Mutations in a minibinder against the phosphocarrier protein HPr

Target, HPr from Bacillota: MKEVVYMIVNRLGIHARPAAEIAKIASKYDCDVNLLGNNKQANAKSLLMIMALGIKNGQEVTIAVNGPDEDKAIEALDVLISNNFYED

Starting minibinder, 94 residues: SKIEEALEEAGYPAIVVGAEEIGEFDVVIPVFHYEGEITEYAEIFDEETFELVLNLEIFPSAEEIEEKLRGVVESEEDLERIIELIEEAREELQ

Predicted complex (target, then binder):
Amino acid sequence: MKEVVYMIVNRLGIHARPAAEIAKIASKYDCDVNLLGNNKQANAKSLLMIMALGIKNGQEVTIAVNGPDEDKAIEALDVLISNNFYED
Amino acid sequence: SKIEEALEEAGYPAIVVGAEEIGEFDVVIPVFHYEGEITEYAEIFDEETFELVLNLEIFPSAEEIEEKLRGVVESEEDLERIIELIEEAREELQ
Repeated sequence: MKEVVYMIVNRLGIHARPAAEIAKIASKYDCDVNLLGNNKQANAKSLLMIMALGIKNGQEVTIAVNGPDEDKAIEALDVLISNNFYED
Repeated sequence: SKIEEALEEAGYPAIVVGAEEIGEFDVVIPVFHYEGEITEYAEIFDEETFELVLNLEIFPSAEEIEEKLRGVVESEEDLERIIELIEEAREELQ
């Protein structure tokens, strides 16, 4: 199991496009992927659950991965999130 | 639905073009419009636990959609209704 915390700095927060990108990546890997924020948890393979967290600009989100592919999943997600979903 | 309420409370409302409880599943088909891109998915949740069962894009071939659904939906009646709901949503979006 691995956990990493990110500060969300893109202007619109984790809206539909970032959520879909997270879900797309998370769905490629054989592991559980969860996002935690705003005292809620989301299955990161569901863009709808991710958006329901309501993570906005200036808030933190924790990514938790657990399973056979956890190292690959966290590496791929780190690239996306550390690059701010390639957004402003 | 629970998903629609959660999205609205989160400040990220969606246009839902299909939503129905089918057997033991809750099926939701949202639409988001982003910088000229349209994202159309069906997400299928366990009706009682609210756990994600399947996420799929709704514009692949009908064969691809059916194949993915058969991996998780055992009832032929429920399978047929889910496919019908997806097709209805595709027609509304075209």

The site on HPr centres on a hydrophobic helical patch of L47, L48, M49, M51 and A52, bordered by a loop carrying R11 to H15, a helix carrying A16 to K24, and loop residues such as S46 and K56. The binder covers the patch with I3, L7 and A10 from its first helix and V28, P30, F32, Y41 and F45 from its second and third strands. Binder Y12 and Y34 lie against target H15, and binder E43 meets target S46. All structures here are computed, and every statement about binding rests on a prediction for the interface rather than on a measurement.

The first variant, F25Y/N55F, is predicted to improve binding over the starting design. On the binder's fourth strand, N55 only grazes target K45, whereas F55 rests against target A23, K24 and L47. A phenyl ring suits these small and branched hydrophobic side chains and the aliphatic stem of the lysine. Binder Y41 also gains contact with target K24. Position 25, on the second strand, has no stable target contact in either form, so F55 is the likelier contributor, although it is not tested alone. This variant becomes the working design.

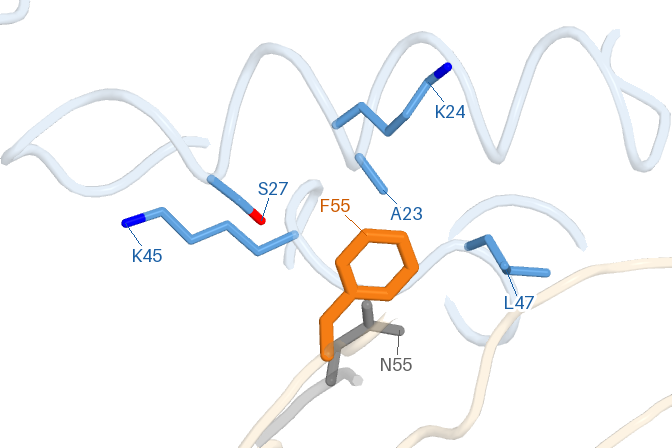
Binder N55F beside target A23, K24 and L47, with the old side chain in gray, the new one in orange and target residues in blue. Here and below, any dashes link polar atoms that lie close in one sampled model; the text follows the consensus of the predictions, so the two can differ.

With V28W/Y41V, computed binding goes down. In the working design, binder V28 touches target L48, and binder Y41 spans target A20, K24 and L47. The variant cannot be placed reliably on HPr, so its contacts are unknown. Tryptophan may crowd L48, or valine may be too short to cover the surface under the tyrosine. Neither mutation is kept.

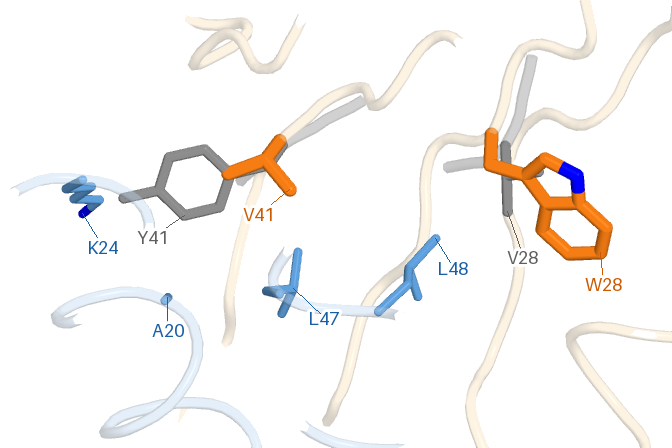
Binder Y41V and V28W with target A20, K24, L47 and L48.

E35M/T39M/F45S is predicted to impair binding severely. Beforehand, the binder's loop residue E35 lies against target L12, its T39 skims target A16 and L47, and its F45 covers target L48 and M49. No trustworthy complex emerges afterwards. Replacing a ring on the hydrophobic patch with a small polar serine is a plausible cause, though the methionines may share responsibility. The working design is unchanged.

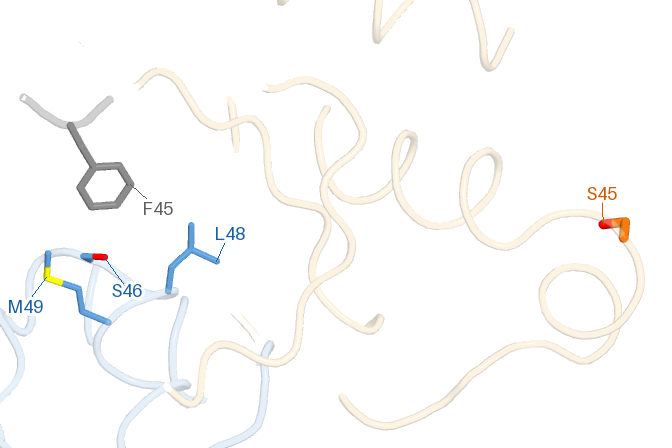
Binder F45S near target S46, L48 and M49, with the variant laid onto the earlier design's pose.

Computed binding falls for Y12S/A14Y. From a binder loop, Y12 hydrogen-bonds to the backbone of target L12 and I55 and nestles among target I14, H15, M51 and K56, while binder A14 makes no lasting contact. The variant's placement is uncertain, but serine probably cannot fill the space that the tyrosine occupies. The pair is dropped.

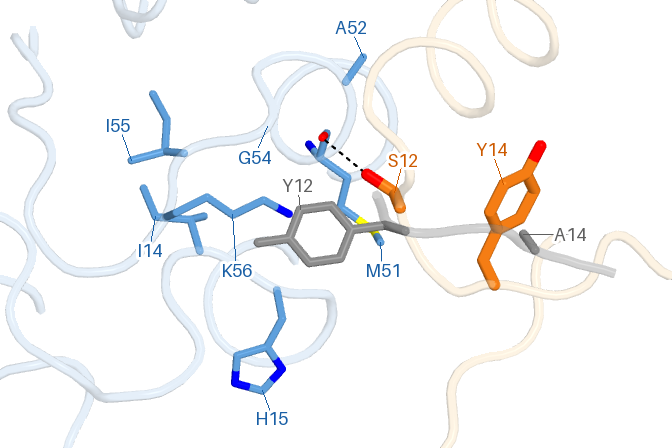
Binder Y12S and A14Y with target I14, H15, M51, I55 and K56.

I3F/A10Q leaves predicted binding about the same. In the binder's first helix, F3 keeps the contact with target L48 and adds M49. Binder Q10 touches target G54 instead of A52 and retains the backbone hydrogen bond to K56. Binder E37 and E43 gain contacts, but Y12 loses its hydrogen bonds to target L12 and I55 and its packing against K56. These gains and losses may cancel, and the mutations are not carried forward.

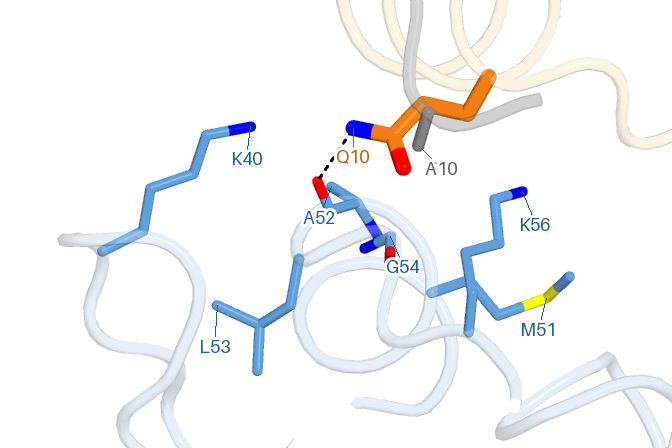
Binder A10Q with target A52, G54 and K56.

Y34L/E43S sends computed binding sharply down. Binder Y34 originally leans on target H15. Binder E43, on the third strand, hydrogen-bonds to target S46 and the backbone of L47, where a helix begins. Exposed backbone amides at the start of a helix are good partners for a carboxylate, and serine has neither the charge nor the reach. This may explain the decline, but the variant has no dependable binding mode and the mutations are not separated. It is discarded.

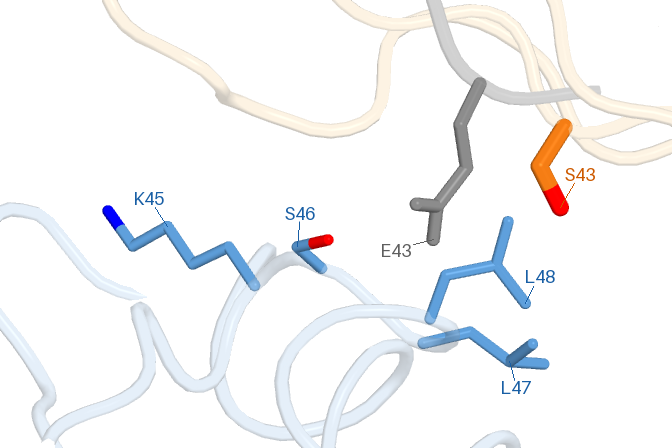
Binder E43S with target K45, S46, L47 and L48.

E35Y/E43N is also predicted to impair binding greatly, and is set aside. It replaces both the binder glutamate beside target L12 and the one bonded to target S46 and L47, and the resulting complex is unresolved. Asparagine can form hydrogen bonds but is neutral and shorter than glutamate, which fits a need for charge or length at position 43. The bulky tyrosine could add a penalty of its own.

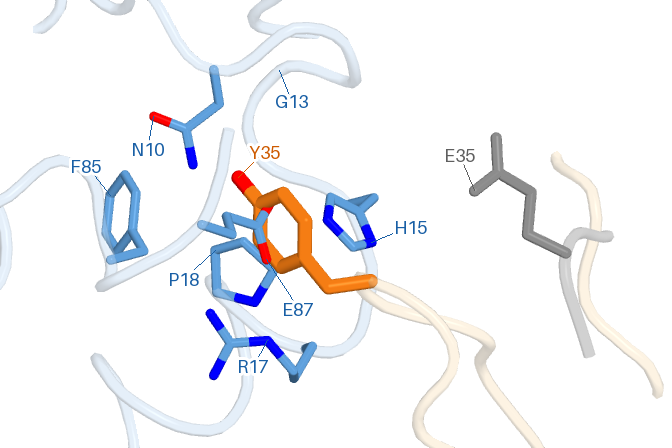
Binder E35Y near target G13, H15 and R17, with the variant laid onto the earlier design's pose.

With I15E/V16I, computed binding goes up. Both positions lie on the binder's first strand, and neither holds a contact with HPr before or after. Elsewhere, binder F32 loses its packing against target L48, as does binder Y34 against target H15. The contacts do not explain the gain. Both mutations join the working design.

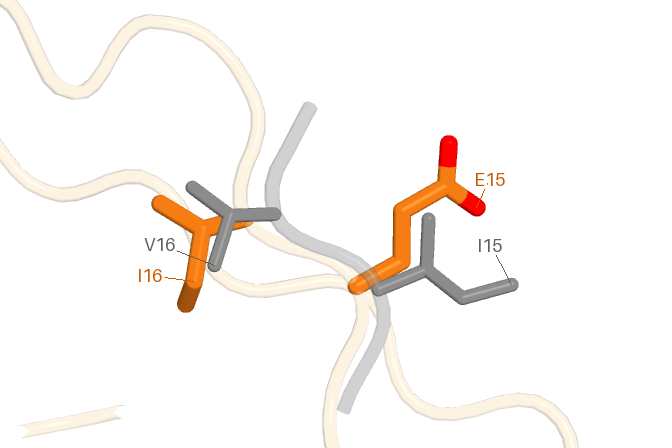
Binder I15E and V16I, with no target residue close enough to be drawn.

A10L/Y34S is predicted to impair binding. Binder A10 sits against target A52 with a backbone hydrogen bond to K56, and binder Y34 now only brushes target A16 and M51. The variant docks differently, with L10 on target L48, M49 and A52, and S34 on target R11. The larger leucine may favor this shift, though the loss of the tyrosine could also contribute. The working design stands.

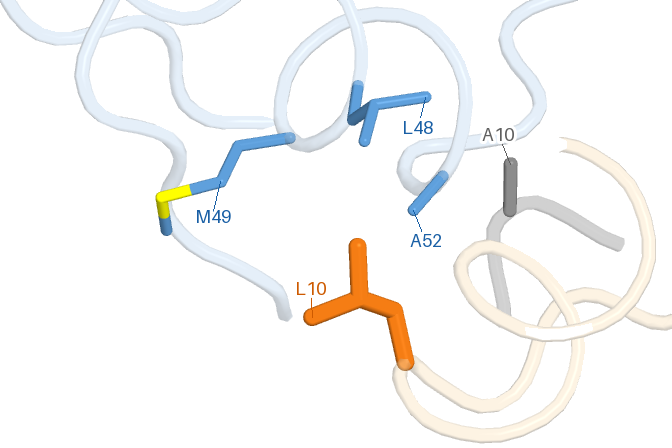
Binder A10L with target L48, M49 and A52, with the old binder laid onto the new pose.

For Y12S/F55E, computed binding goes down. Binder S12 touches target M51 and hydrogen-bonds to its backbone, but misses the target loops that Y12 reaches. Binder E55 hydrogen-bonds to target S27 in place of the ring's packing against A23, K24 and L47, and binder Y41 leaves target A20. The new polar contacts apparently fail to repay the lost aromatic burial, and the variant is not retained.

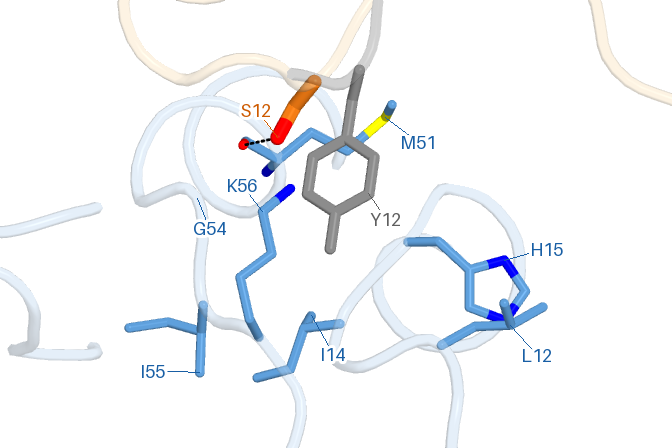
Binder Y12S with target L12, I14, H15, M51 and I55.

P30F/Y34E/I83L is predicted to improve binding. On the binder's second strand, F30 reaches target L47 as well as the L48 that proline touches. Where Y34 makes only glancing contact, E34 fits against target H15 and A16 and hydrogen-bonds to H15 and the A16 backbone, putting another carboxylate at the start of a target helix. Position 83, in the binder's third helix, has no stable target contact before or after. Binder E35 gains a salt bridge to target R11, E43 a hydrogen bond to the target L48 backbone, and E57 contact with target K24, while binder V28 and F45 give up target L48 and M49 respectively. Both F30 and E34 plausibly help, but their shares are unknown. All three mutations enter the working design.

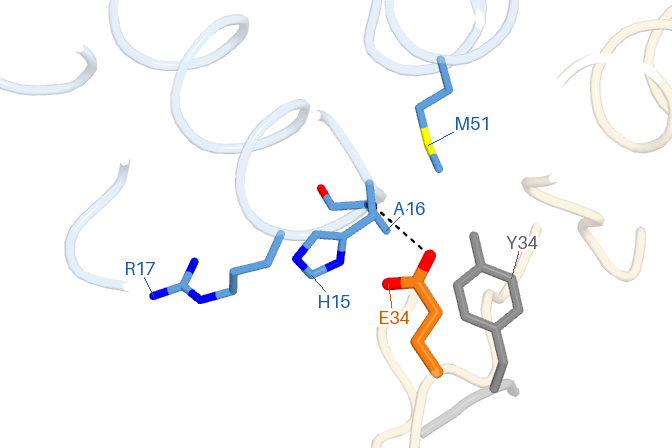
Binder Y34E with target H15, A16, R17 and M51.

Computed binding drops steeply with L7F/A10M. Binder L7 lies on target M51 and A52, but F7 contacts L48 instead, leaving M51 and A52 to binder M10. Nearby, binder Y12 loses its hydrogen bonds to the backbone of target L12 and I14, along with its packing against I14. The added bulk on the first helix may push the tyrosine out of position. Neither mutation is adopted.

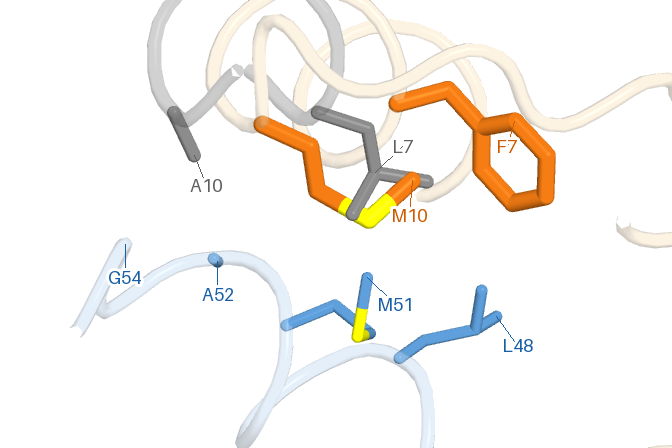
Binder A10M and L7F with target L48, M51, A52 and G54.

L7R/Y41W/L52M is predicted to impair binding by a wide margin. In the working design, binder L7 covers target M51 and A52, Y41 covers target A20 and L47, and the loop residue L52 meets target K45 and S46. The variant has no reliable docked structure. A charge on the hydrophobic patch is a likely liability, and tryptophan may be too large for its site. The working design is left as it is.

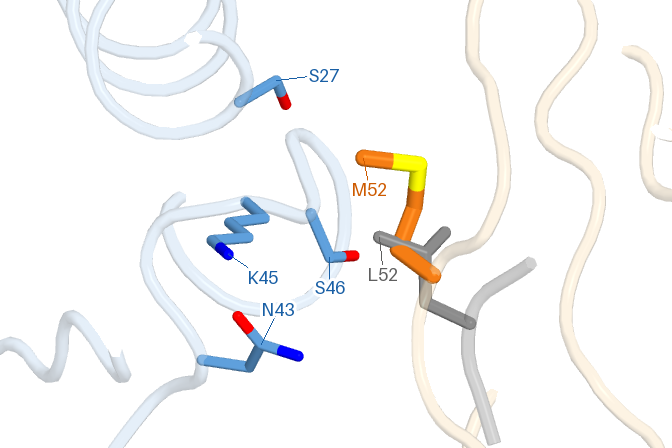
Binder L52M with target S27, N43, K45 and S46.

Y41I/F55Y brings a large fall in computed binding. The binder's Y41 and F55 both rest on target A20 and L47 beforehand. The variant settles in another orientation, with I41 against target L12 and Y55 against target R17. Removing one ring and adding a hydroxyl to the other may disrupt their shared packing, and the pair is rejected.

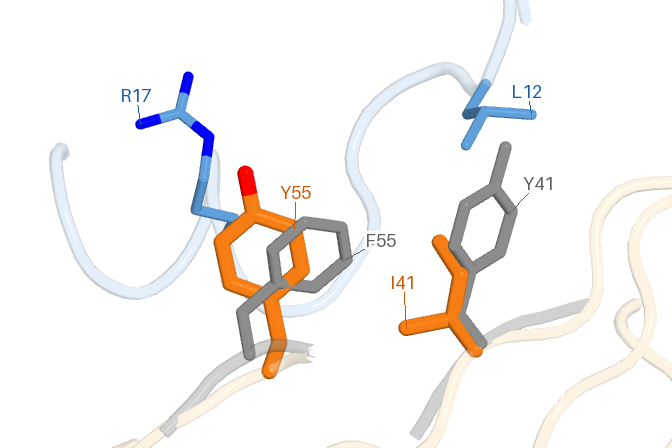
Binder F55Y and Y41I with target L12 and R17, with the old binder laid onto the new pose.

With E34R/E43D, computed binding goes far down. The mutations replace the binder glutamates bonded to target H15 and A16 and to target S46, L47 and L48, and no convincing complex remains. Arginine reverses the charge at one helix start, while aspartate keeps the charge at the other but shortens the reach. Either could be responsible, so aspartate alone is not shown to fail. Both glutamates stay.

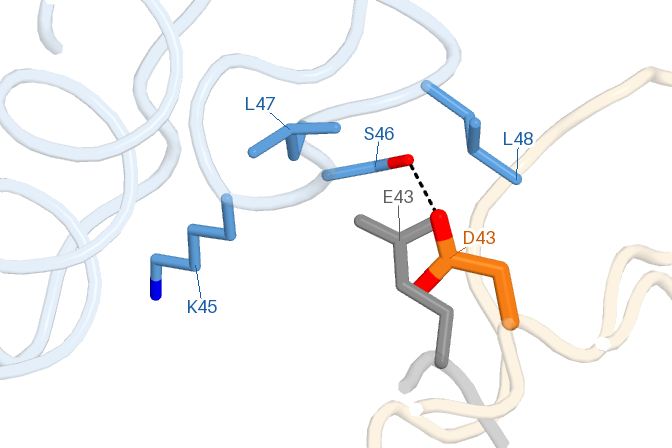
Binder E43D with target K45, S46, L47 and L48.

Y12I/Y41I/E43F is predicted to impair binding heavily. It removes the binder tyrosine lodged by target I14 and M51, the ring over target A20 and L47, and the carboxylate at target S46. The new contacts cannot be assigned, but none of the replacement side chains can hydrogen-bond, which suggests that hydrophobicity is no substitute for matched shape and polarity. The variant is not kept.

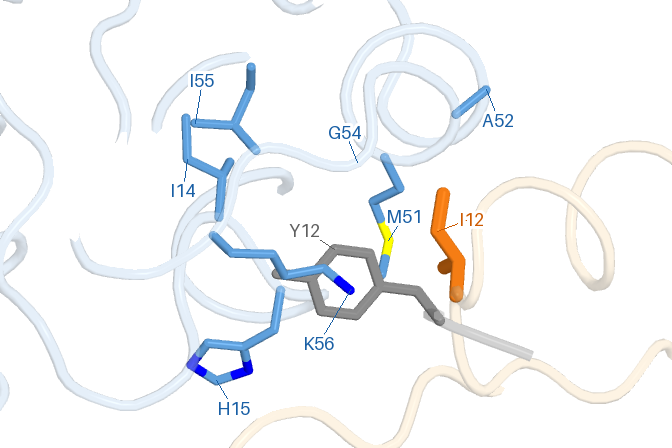
Binder Y12I near target I14, H15, M51 and K56, with the variant laid onto the earlier design's pose.

For Y12S/E34S/F55K, computed binding again goes down sharply. Binder S12 engages only target M51, S34 brushes target R17 and A20 without the glutamate's hydrogen bonds, and K55 bonds to the target K45 backbone instead of covering A20, A23, K24 and L47. Some packing is gained elsewhere, but binder A10 loses its hydrogen bond to target K56, F32 its contact with target M51, and E35 its salt bridge to target R11. Weakening several parts of the interface together probably accounts for the size of the loss. These mutations are dropped.

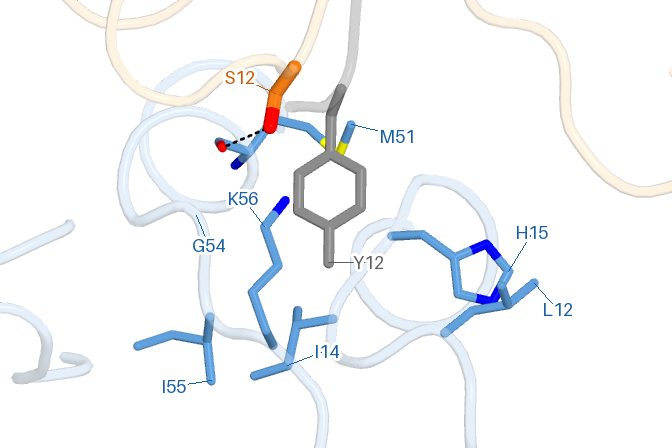
Binder Y12S with target I14, H15, M51, G54 and K56.

The best design overall carries I15E/V16I/F25Y/P30F/Y34E/N55F/I83L. Its interface is modelled with confidence, and it is predicted to bind far better than the starting design.

Final sequence: SKIEEALEEAGYPAEIVGAEEIGEYDVVIFVFHEEGEITEYAEIFDEETFELVLFLEIFPSAEEIEEKLRGVVESEEDLERILELIEEAREELQ

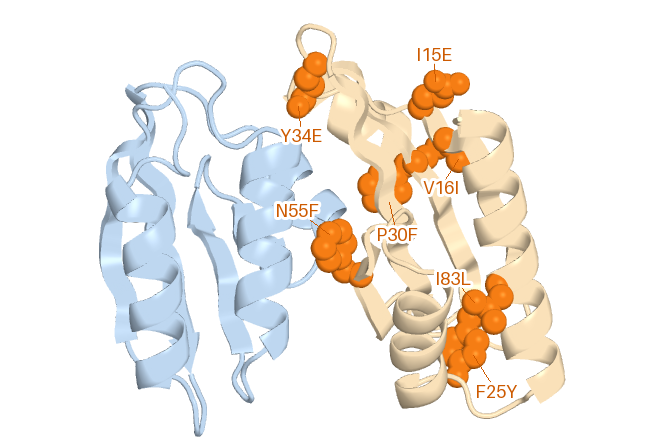
The whole final complex, with the target in pale blue, the binder in pale orange and the side chains that differ from the start as orange spheres.

Against HPr, the predictions favor a closely fitted hydrophobic face with polar anchors around it, although each preference is inferred from mutations made in combination. Binder F30, F32, Y41, F45 and F55 lay aromatic rings over target L47, L48 and M51 and the neighboring helix from A16 to K24. The first helix adds I3, L7 and A10, and Y12 supplies a ring and hydroxyl that reach between the target loops at I14 and I55. Glutamates at binder positions 34 and 43 accept hydrogen bonds where the target helices begin, beside H15 and S46, while binder E35 and E57 pair with target R11 and K24 at the rim.

The predictions disfavor variants that exchange the rings at binder positions 12, 41, 45 or 55 for smaller or more polar side chains, replace E43, or put serine or arginine at 34. Extra bulk is tolerated in I3F/A10Q, but accompanies losses at positions 7, 28 and 41, as does leucine or methionine at 10. The favored binder keeps leucine at 7, tyrosine at 12, aromatic cover over the hydrophobic patch and a glutamate at the start of each of the two target helices.